Designing a minibinder against a Bacillales uracil-DNA glycosylase family protein

The site on this uracil-DNA glycosylase family protein from Bacillales posed a problem of mixed chemistry: oily and aromatic side chains lay among charged ones, across helices, strands and loops. A binder had to shield nonpolar surface from water without leaving buried polar groups unpaired. All structures and changes in binding described here were predicted by computation, and none was measured.

Target sequence: MVHLEQQILQKKPHLILCLGNVAVQSFFQNSEVDVKTLRGAWHNVHGYQTAVAYHPLAVRRRPNLWSLFLSDWAFVAERYQNLNF

The 78-residue starting binder: MSEEEKRKAVQSFREAAEEFLDALETIRKLLESVPPGSEAAKAIKREGAEIVEARLRRLAEAAAELPPSSPNMYFRLQ

Predicted complex (target, then binder):
């Protein structure tokens, strides 16, 4: 299966959002990072502005993450809404 | 891809993004309207997570259909 990274390079997105620790560790190419440590900020990963958030199903399993999840999506949405569509 | 096809793909993505953000806002307002830790709050969180996941999957599918030059956001789920 072709890796998602090749599709991202072909499409050249303005923003990337990684959802869940597996996607984060794979995209950042670093097994020592996670959503908890990287959330709340924009990161430059291989030239792409990248944010992270918990996977929605993880939030279902751990309801205490809901406030963090909503805050992080508000953070992402602010940047996304400032893109000129 | 024709210009009409490009326009429709961009519009579909914008609609999916608006629906996703609307779902998040609705869930936030519902959670604010009930006591924290209540059975109503637990139900909102459980059902809200399923709705959000479904809307996010639809958004990711719409993003995949965008022309390469479009402003977009790509999602990595896993």
């Amino acid at each position: 299966m072709v890796h998602l990274e090749q599709q991202i390079l072909q499409k050249k997105p303005h923003l990337i959002l990684c959802l869940g620790n597996v996607a984060v560790q794979s995209f950042f190419q670093n097994s020592e990072v996670d959503v908890k440590t990287l959330r709340g900020a924009w990161h430059n990963v291989h030239g792409y502005q990248t944010a992270v958030a918990y996977h929605p199903l993880a939030v279902r399993r751990r309801p205490n993450l809901w406030s963090l999840f909503l805050s992080d999506w508000a953070f992402v949405a602010e940047r996304y809404q400032n893109l000129n569509f | 891809m024709s210009e009409e096809e490009k326009r429709k793909a961009v519009q579909s993505f914008r609609e999916a993004a608006e629906e996703f953000l609307d779902a998040l806002e609705t869930i936030r307002k519902l959670l604010e309207s009930v006591p924290p830790g209540s059975e109503a709050a637990k139900a909102i969180k459980r059902e809200g997570a399923e709705i959000v996941e479904a809307r996010l999957r639809r958004l990711a599918e719409a993003a995949a259909e965008l022309p390469p030059s479009s402003p977009n956001m790509y999602f990595r789920l896993q």

The starting design could not be placed on the target with confidence. Each round made one or more replacements in the running best and was compared with it.

Round 1. The binder received A63E, R76L and L77G together, and the modelled interface improved. A defined pose emerged, in which L76, on the binder's strand, lay against target L4, I16, C18 and F27 and made backbone hydrogen bonds with target L17 and L19. Binder E63, in the second helix, only grazed target K11, while G77, just past the strand, brushed target L19 and A23. Leucine plausibly suited that oily patch better than a charged arginine, but the credit could not be divided among the replacements. All three were carried forward.

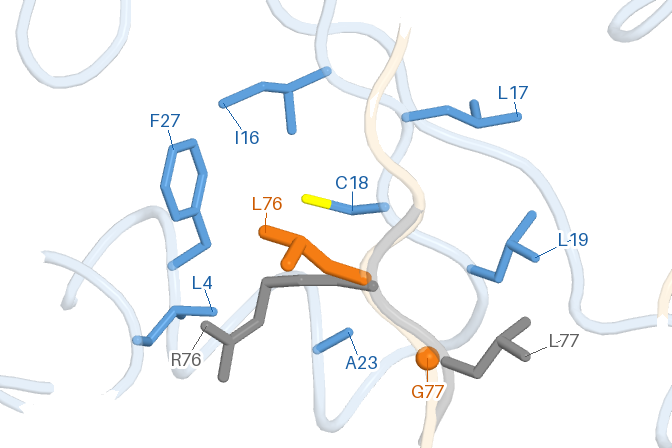
R76L and L77G near target L4, I16, C18, L19 and F27, with old side chains in gray, new ones in orange and target residues in blue. Only one of the repeated predictions is pictured each time, with dashes for its possible hydrogen bonds; the discussion ignores those that don't recur across predictions.

Round 2. L76I, on the binder's strand, left predicted binding essentially unchanged. Isoleucine kept the leucine's nonpolar contacts and backbone hydrogen bonds and also reached target A23. Elsewhere, binder N72 gained contact with target P13, while binder S69 lost its backbone hydrogen bond to target K11. The patch appeared to accept either isomer, and the running best kept leucine.

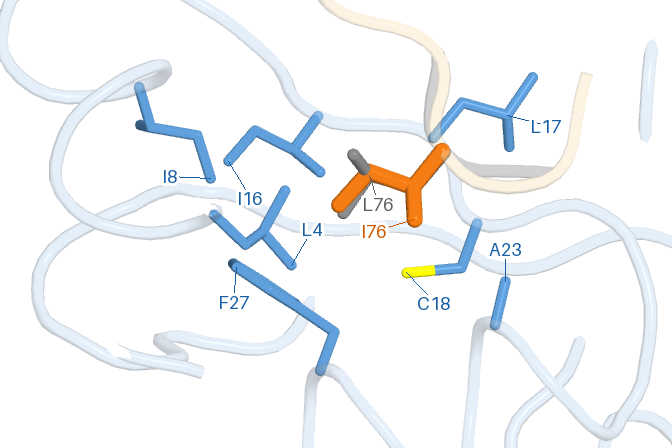
L76I beside target L4, I16, C18, A23 and F27.

Round 3. With K45P, P71Q and M73D, predicted binding was reduced, and the binder no longer had a reliable placement. Its K45 had rested on target W66, its P71 had skimmed target H14, and its M73 had sat among target L15, L17, V76 and Y80. Proline could have disturbed the second helix, and aspartate would have brought a charge into nonpolar surroundings, but neither effect was isolated. The set was dropped.

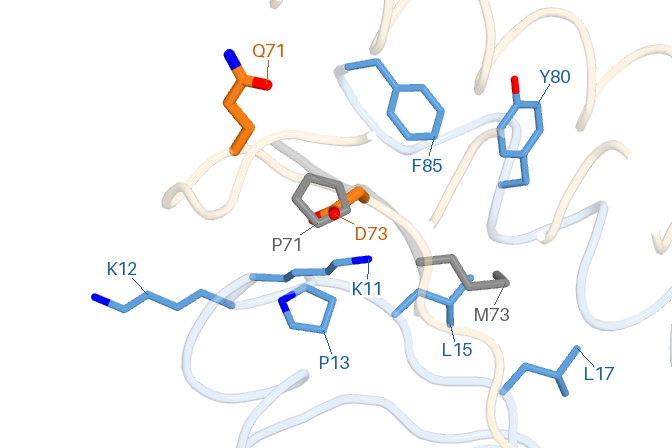
M73D and P71Q with target K11, P13, L15, L17 and Y80.

Round 4. The modelled interface deteriorated with L24F, in the binder's first helix. Leucine had fitted against target L70 and W73, whereas the phenylalanine variant had no dependable pose. The larger, rigid ring may have been too much for a space that leucine already filled, so L24 stayed.

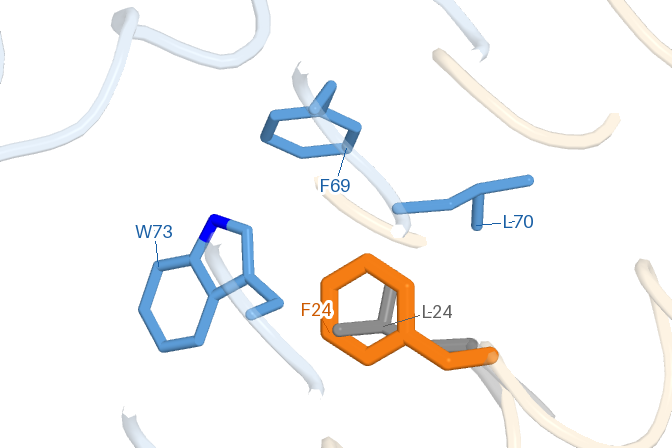
L24F next to target F69, L70 and W73.

Round 5. P71A, in the loop before the binder's strand, made no appreciable difference to predicted binding. Proline had been in slight contact with target H14, and alanine lightly brushed the target loop from K11 to H14. Neither was much engaged, suggesting that the proline ring was dispensable. The running best was retained.

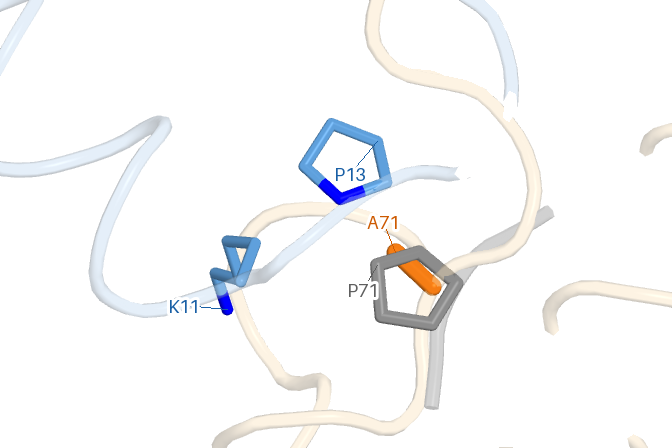
P71A near target K11 and P13.

Round 6. Predicted binding was reduced by V52Y, in the binder's second helix. Valine had nestled against target P56 and F69, and with tyrosine the complex could not be modelled confidently. A long ring ending in a hydroxyl probably fitted poorly where a compact hydrocarbon had sat. The replacement was discarded.

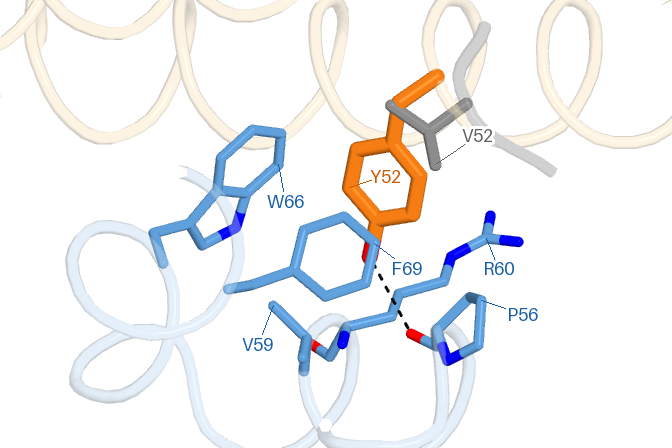
V52Y among target P56, V59, R60, W66 and F69.

Round 7. L56N, S70R and M73Q were made together, and the modelled interface deteriorated sharply, leaving no trustworthy pose. Binder L56, in the second helix, had covered target L19 and P56; M73 had lain against target L15, L17, V76 and Y80; and loop residue S70 had just reached target K11. Polar amides in two oily sites were a likely liability, and arginine near a lysine may have added repulsion. No single replacement could be blamed, and none was kept.

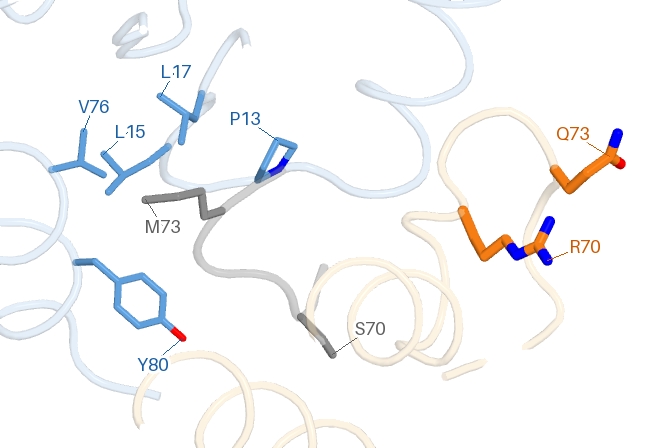
M73Q and S70R, with the variant laid onto the earlier design's pose, near target P13, L15, L17, V76 and Y80.

Round 8. After M73G, on the binder's strand, predicted binding was about the same. Glycine gave up methionine's nonpolar contacts and only skirted target P13, H14 and L15. Binder Y74 also lost its contacts with target K11 and P13 and its backbone hydrogen bond to target L15, while binder L76 gained contact with target L17. The contacts did not explain why these losses cost so little. Methionine remained in the running best, though it was apparently not essential.

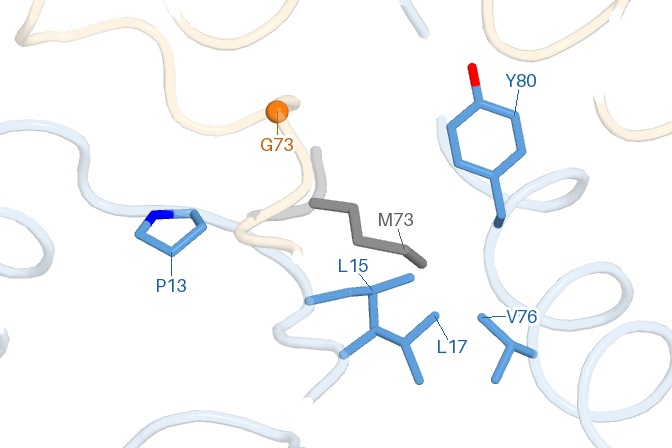
M73G with target P13, L15, L17, V76 and Y80.

Round 9. Y74V, at the next position on the binder's strand, also left predicted binding roughly unchanged. Tyrosine had hydrogen-bonded to target Q7, leaned on target K11 and P13, and paired through its backbone with target L15 and L17. Valine retained only the backbone pairing with L17. The binder adopted a different pose, however, so this was weak evidence that tyrosine was unnecessary in the original one. Y74 was kept.

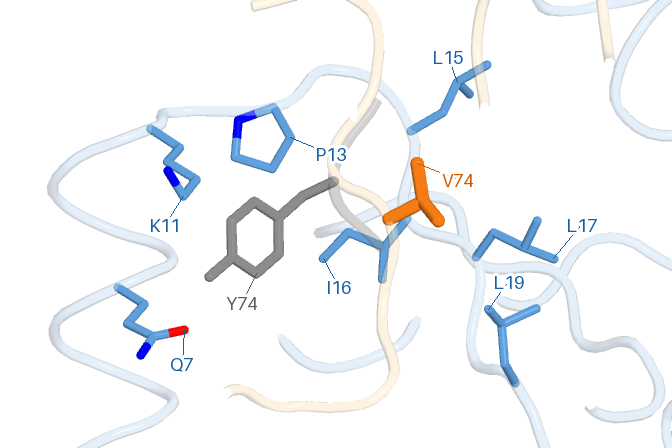
Y74V near target Q7, K11, P13, L15 and L17.

Round 10. The modelled interface neither improved nor deteriorated with P71E, in the binder's loop. The faint contact between proline and target H14 disappeared, and glutamate found no steady partner despite the lysines in that target loop. As with alanine, the result suggested a peripheral, tolerant position. The running best stayed as it was.

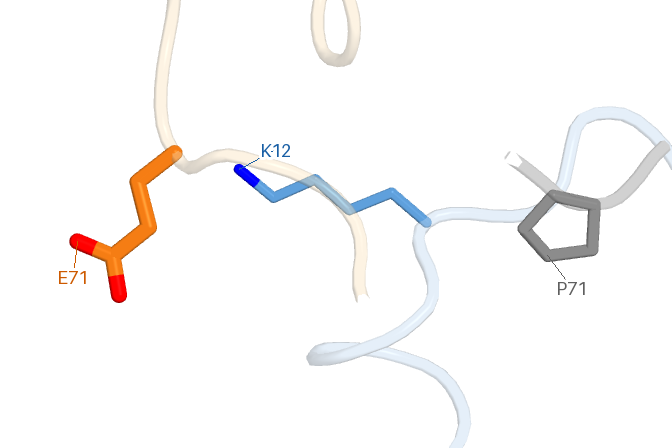
P71E near target K12, with the old binder laid onto the new pose.

Round 11. F13S, in the binder's first helix, reduced predicted binding. Phenylalanine had lain against target Y80, and the serine variant could not be positioned reliably. A small polar side chain could not replace that aromatic contact, and it may also have given the binder's own fold less support. The phenylalanine was retained.

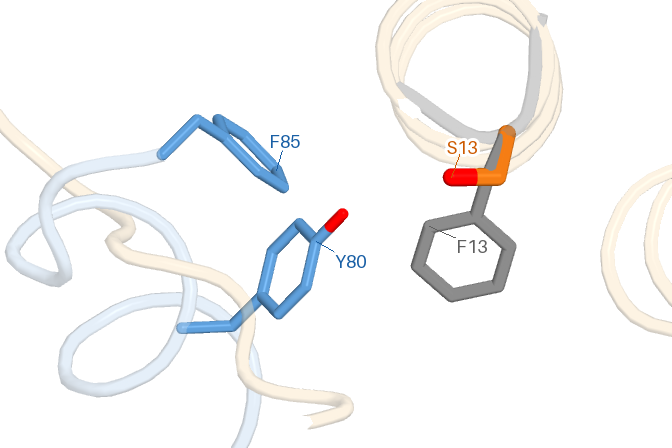
F13S, with the variant laid onto the earlier design's pose, beside target Y80 and F85.

Round 12. With L21F, also in the binder's first helix, the modelled interface improved greatly. Leucine had reached only target A77, whereas phenylalanine spanned W73, A77 and Y80 along one face of a target helix. The small alanine presumably left a hollow between the two aromatic residues, which a ring filled more completely. At the binder's far end, G77 gained a backbone hydrogen bond to target H55. This variant became the running best.

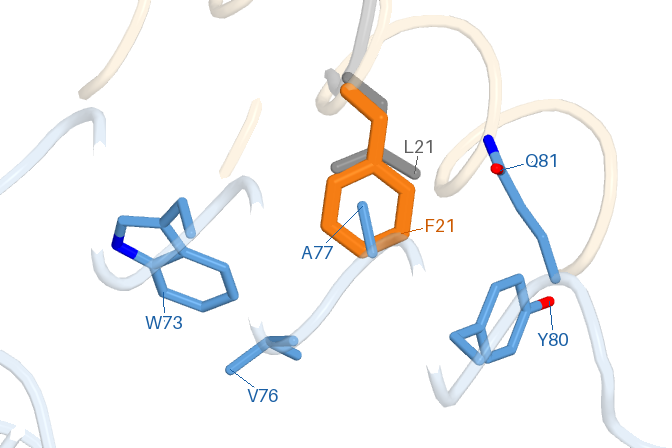
L21F against target W73, V76, A77, Y80 and Q81.

Round 13. Predicted binding was reduced when G77F was introduced just beyond the binder's strand. Glycine's hydrogen bond to target H55 was lost and the pose shifted, with F77 lying against target L15, L17, W73, V76 and Y80 and pairing through its backbone with target H14 and L15. Binder E18, E50 and L56 gained a hydrogen bond to target Q81, a salt bridge to target R60 and contact with target W73, respectively. However, binder F13 and A17 left target Y80, and binder N72 lost its backbone bond to target H14. The ring seemed to win its place by displacing a more favorable arrangement, and glycine was kept.

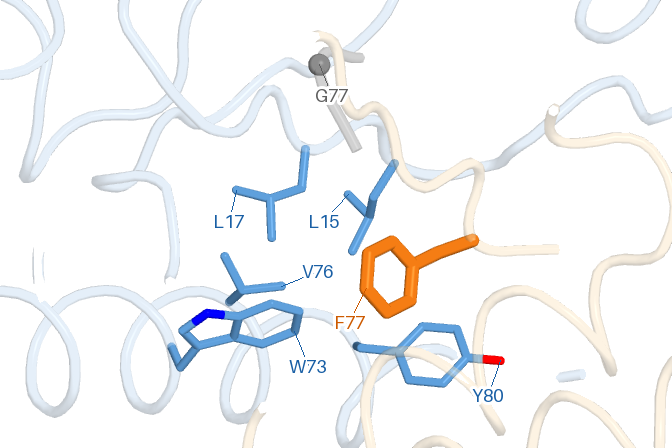
G77F with target L15, L17, W73, V76 and Y80, the old binder laid onto the new pose.

Round 14. A49V, in the binder's second helix, improved predicted binding. Alanine had touched target R60, and valine kept that contact while extending to target W66. Binder V52 lost contact with the same tryptophan, and binder L76 gained contact with target I8. The added methyl groups probably filled space between the arginine's hydrocarbon stem and the indole ring. The replacement was carried into the running best.

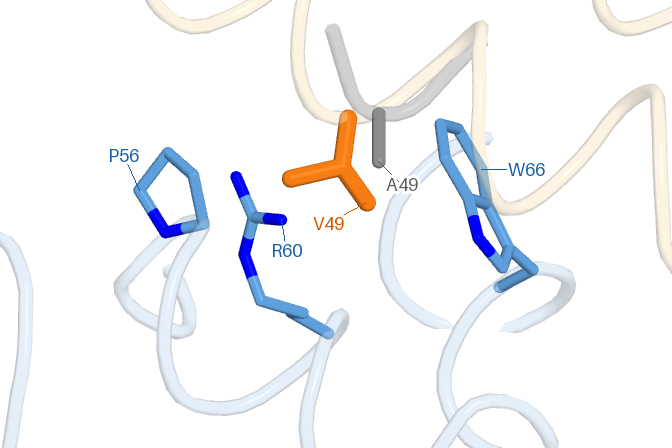
A49V near target P56, R60 and W66.

Round 15. L76I was tried again, now with binder F21 and V49 present, and predicted binding was effectively unchanged. Isoleucine exchanged contact with target I8 for target A23, while preserving contacts with target I16, C18 and F27 and the backbone bonds to target L17 and L19. Nonpolar character again seemed to matter more than branching here. Leucine stayed.

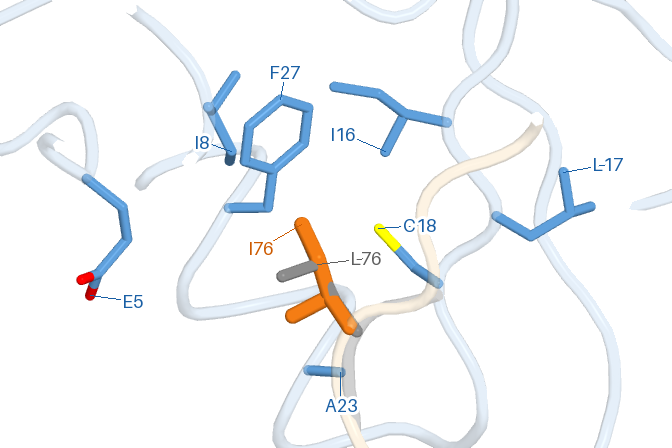
L76I among target I8, I16, C18, A23 and F27.

Round 16. The modelled interface deteriorated with M73I, on the binder's strand. Isoleucine kept methionine's contacts with target L15 and Y80 and added target L17, but the salt bridge that binder E63 had by then formed with target K11 was lost. Since glycine had been tolerated here in an earlier design, a shortage of nonpolar contact was an unlikely cause. The stiffer, branched side chain may instead have nudged the binder out of position. The variant was set aside.

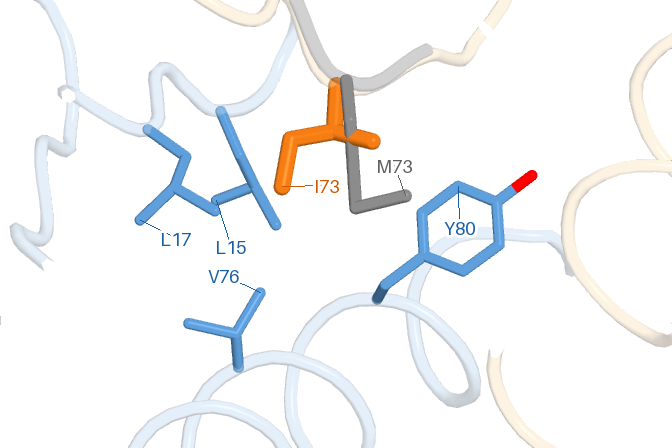
M73I beside target L15, L17, V76 and Y80.

Round 17. S69F, in the loop before the binder's strand, reduced predicted binding. Serine had made a backbone hydrogen bond with target K11, whereas phenylalanine rested on target K12. Binder S70 gained a backbone hydrogen bond to target H14, but the salt bridge from binder E63 to target K11 disappeared. Contact with a flexible lysine was apparently poor compensation for the polar links to K11, and serine was retained.

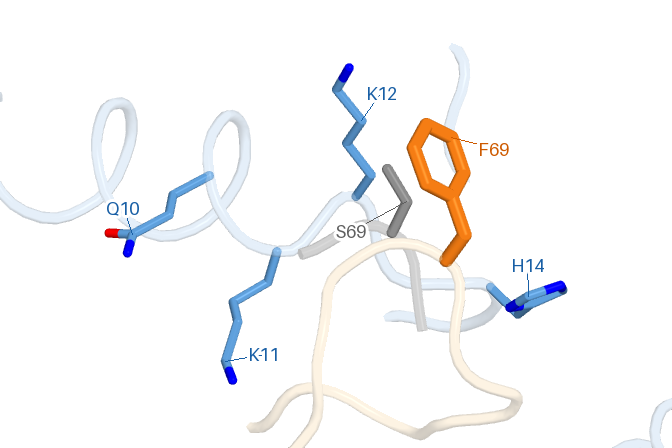
S69F near target Q10, K11, K12 and H14.

The best design overall came from round 14 and carried L21F, A49V, A63E, R76L and L77G. Its interface was modelled with confidence, and its predicted binding was greatly improved over the start.

Final sequence: MSEEEKRKAVQSFREAAEEFFDALETIRKLLESVPPGSEAAKAIKREGVEIVEARLRRLAEAEAELPPSSPNMYFLGQ

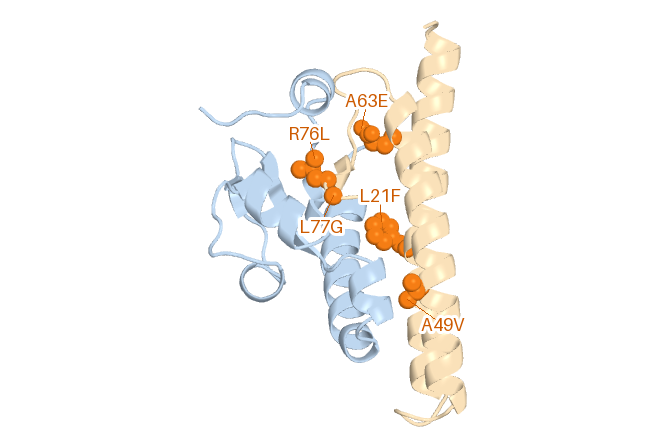
The whole final complex, with the target in pale blue, the binder in pale orange and the side chains that differ from the start as orange spheres.

Overall, the predictions favored nonpolar side chains of well-matched size against the target's helices. On the binder, that meant phenylalanine at 21 across target W73, A77 and Y80, phenylalanine at 13 against target Y80, and leucine at 24 against target F69, L70 and W73. Compact valines suited binder position 49, by target R60 and W66, and position 52, by target P56 and F69.

They also favored a binder strand paired with the target backbone from L15 to L19, with leucine or isoleucine at binder position 76 facing target I16, C18 and F27. Glycine at binder position 77 fared better than phenylalanine, and methionine at 73 better than isoleucine. At the polar edge, the best design held target K11 through binder E63 and the backbones of binder L66 and S69, and it paired binder E53 with target R60, although that pair was never tested. Binder position 71 was permissive.

The replacements to avoid, as predicted, were the aromatic rings tried at binder positions 24, 52, 69 and 77, and serine at 13. Polar residues at 56 and 73 were also suspect, though they were tested only alongside other replacements. Added bulk was favored where it appeared to fill an existing gap while preserving the pose and the links to target K11.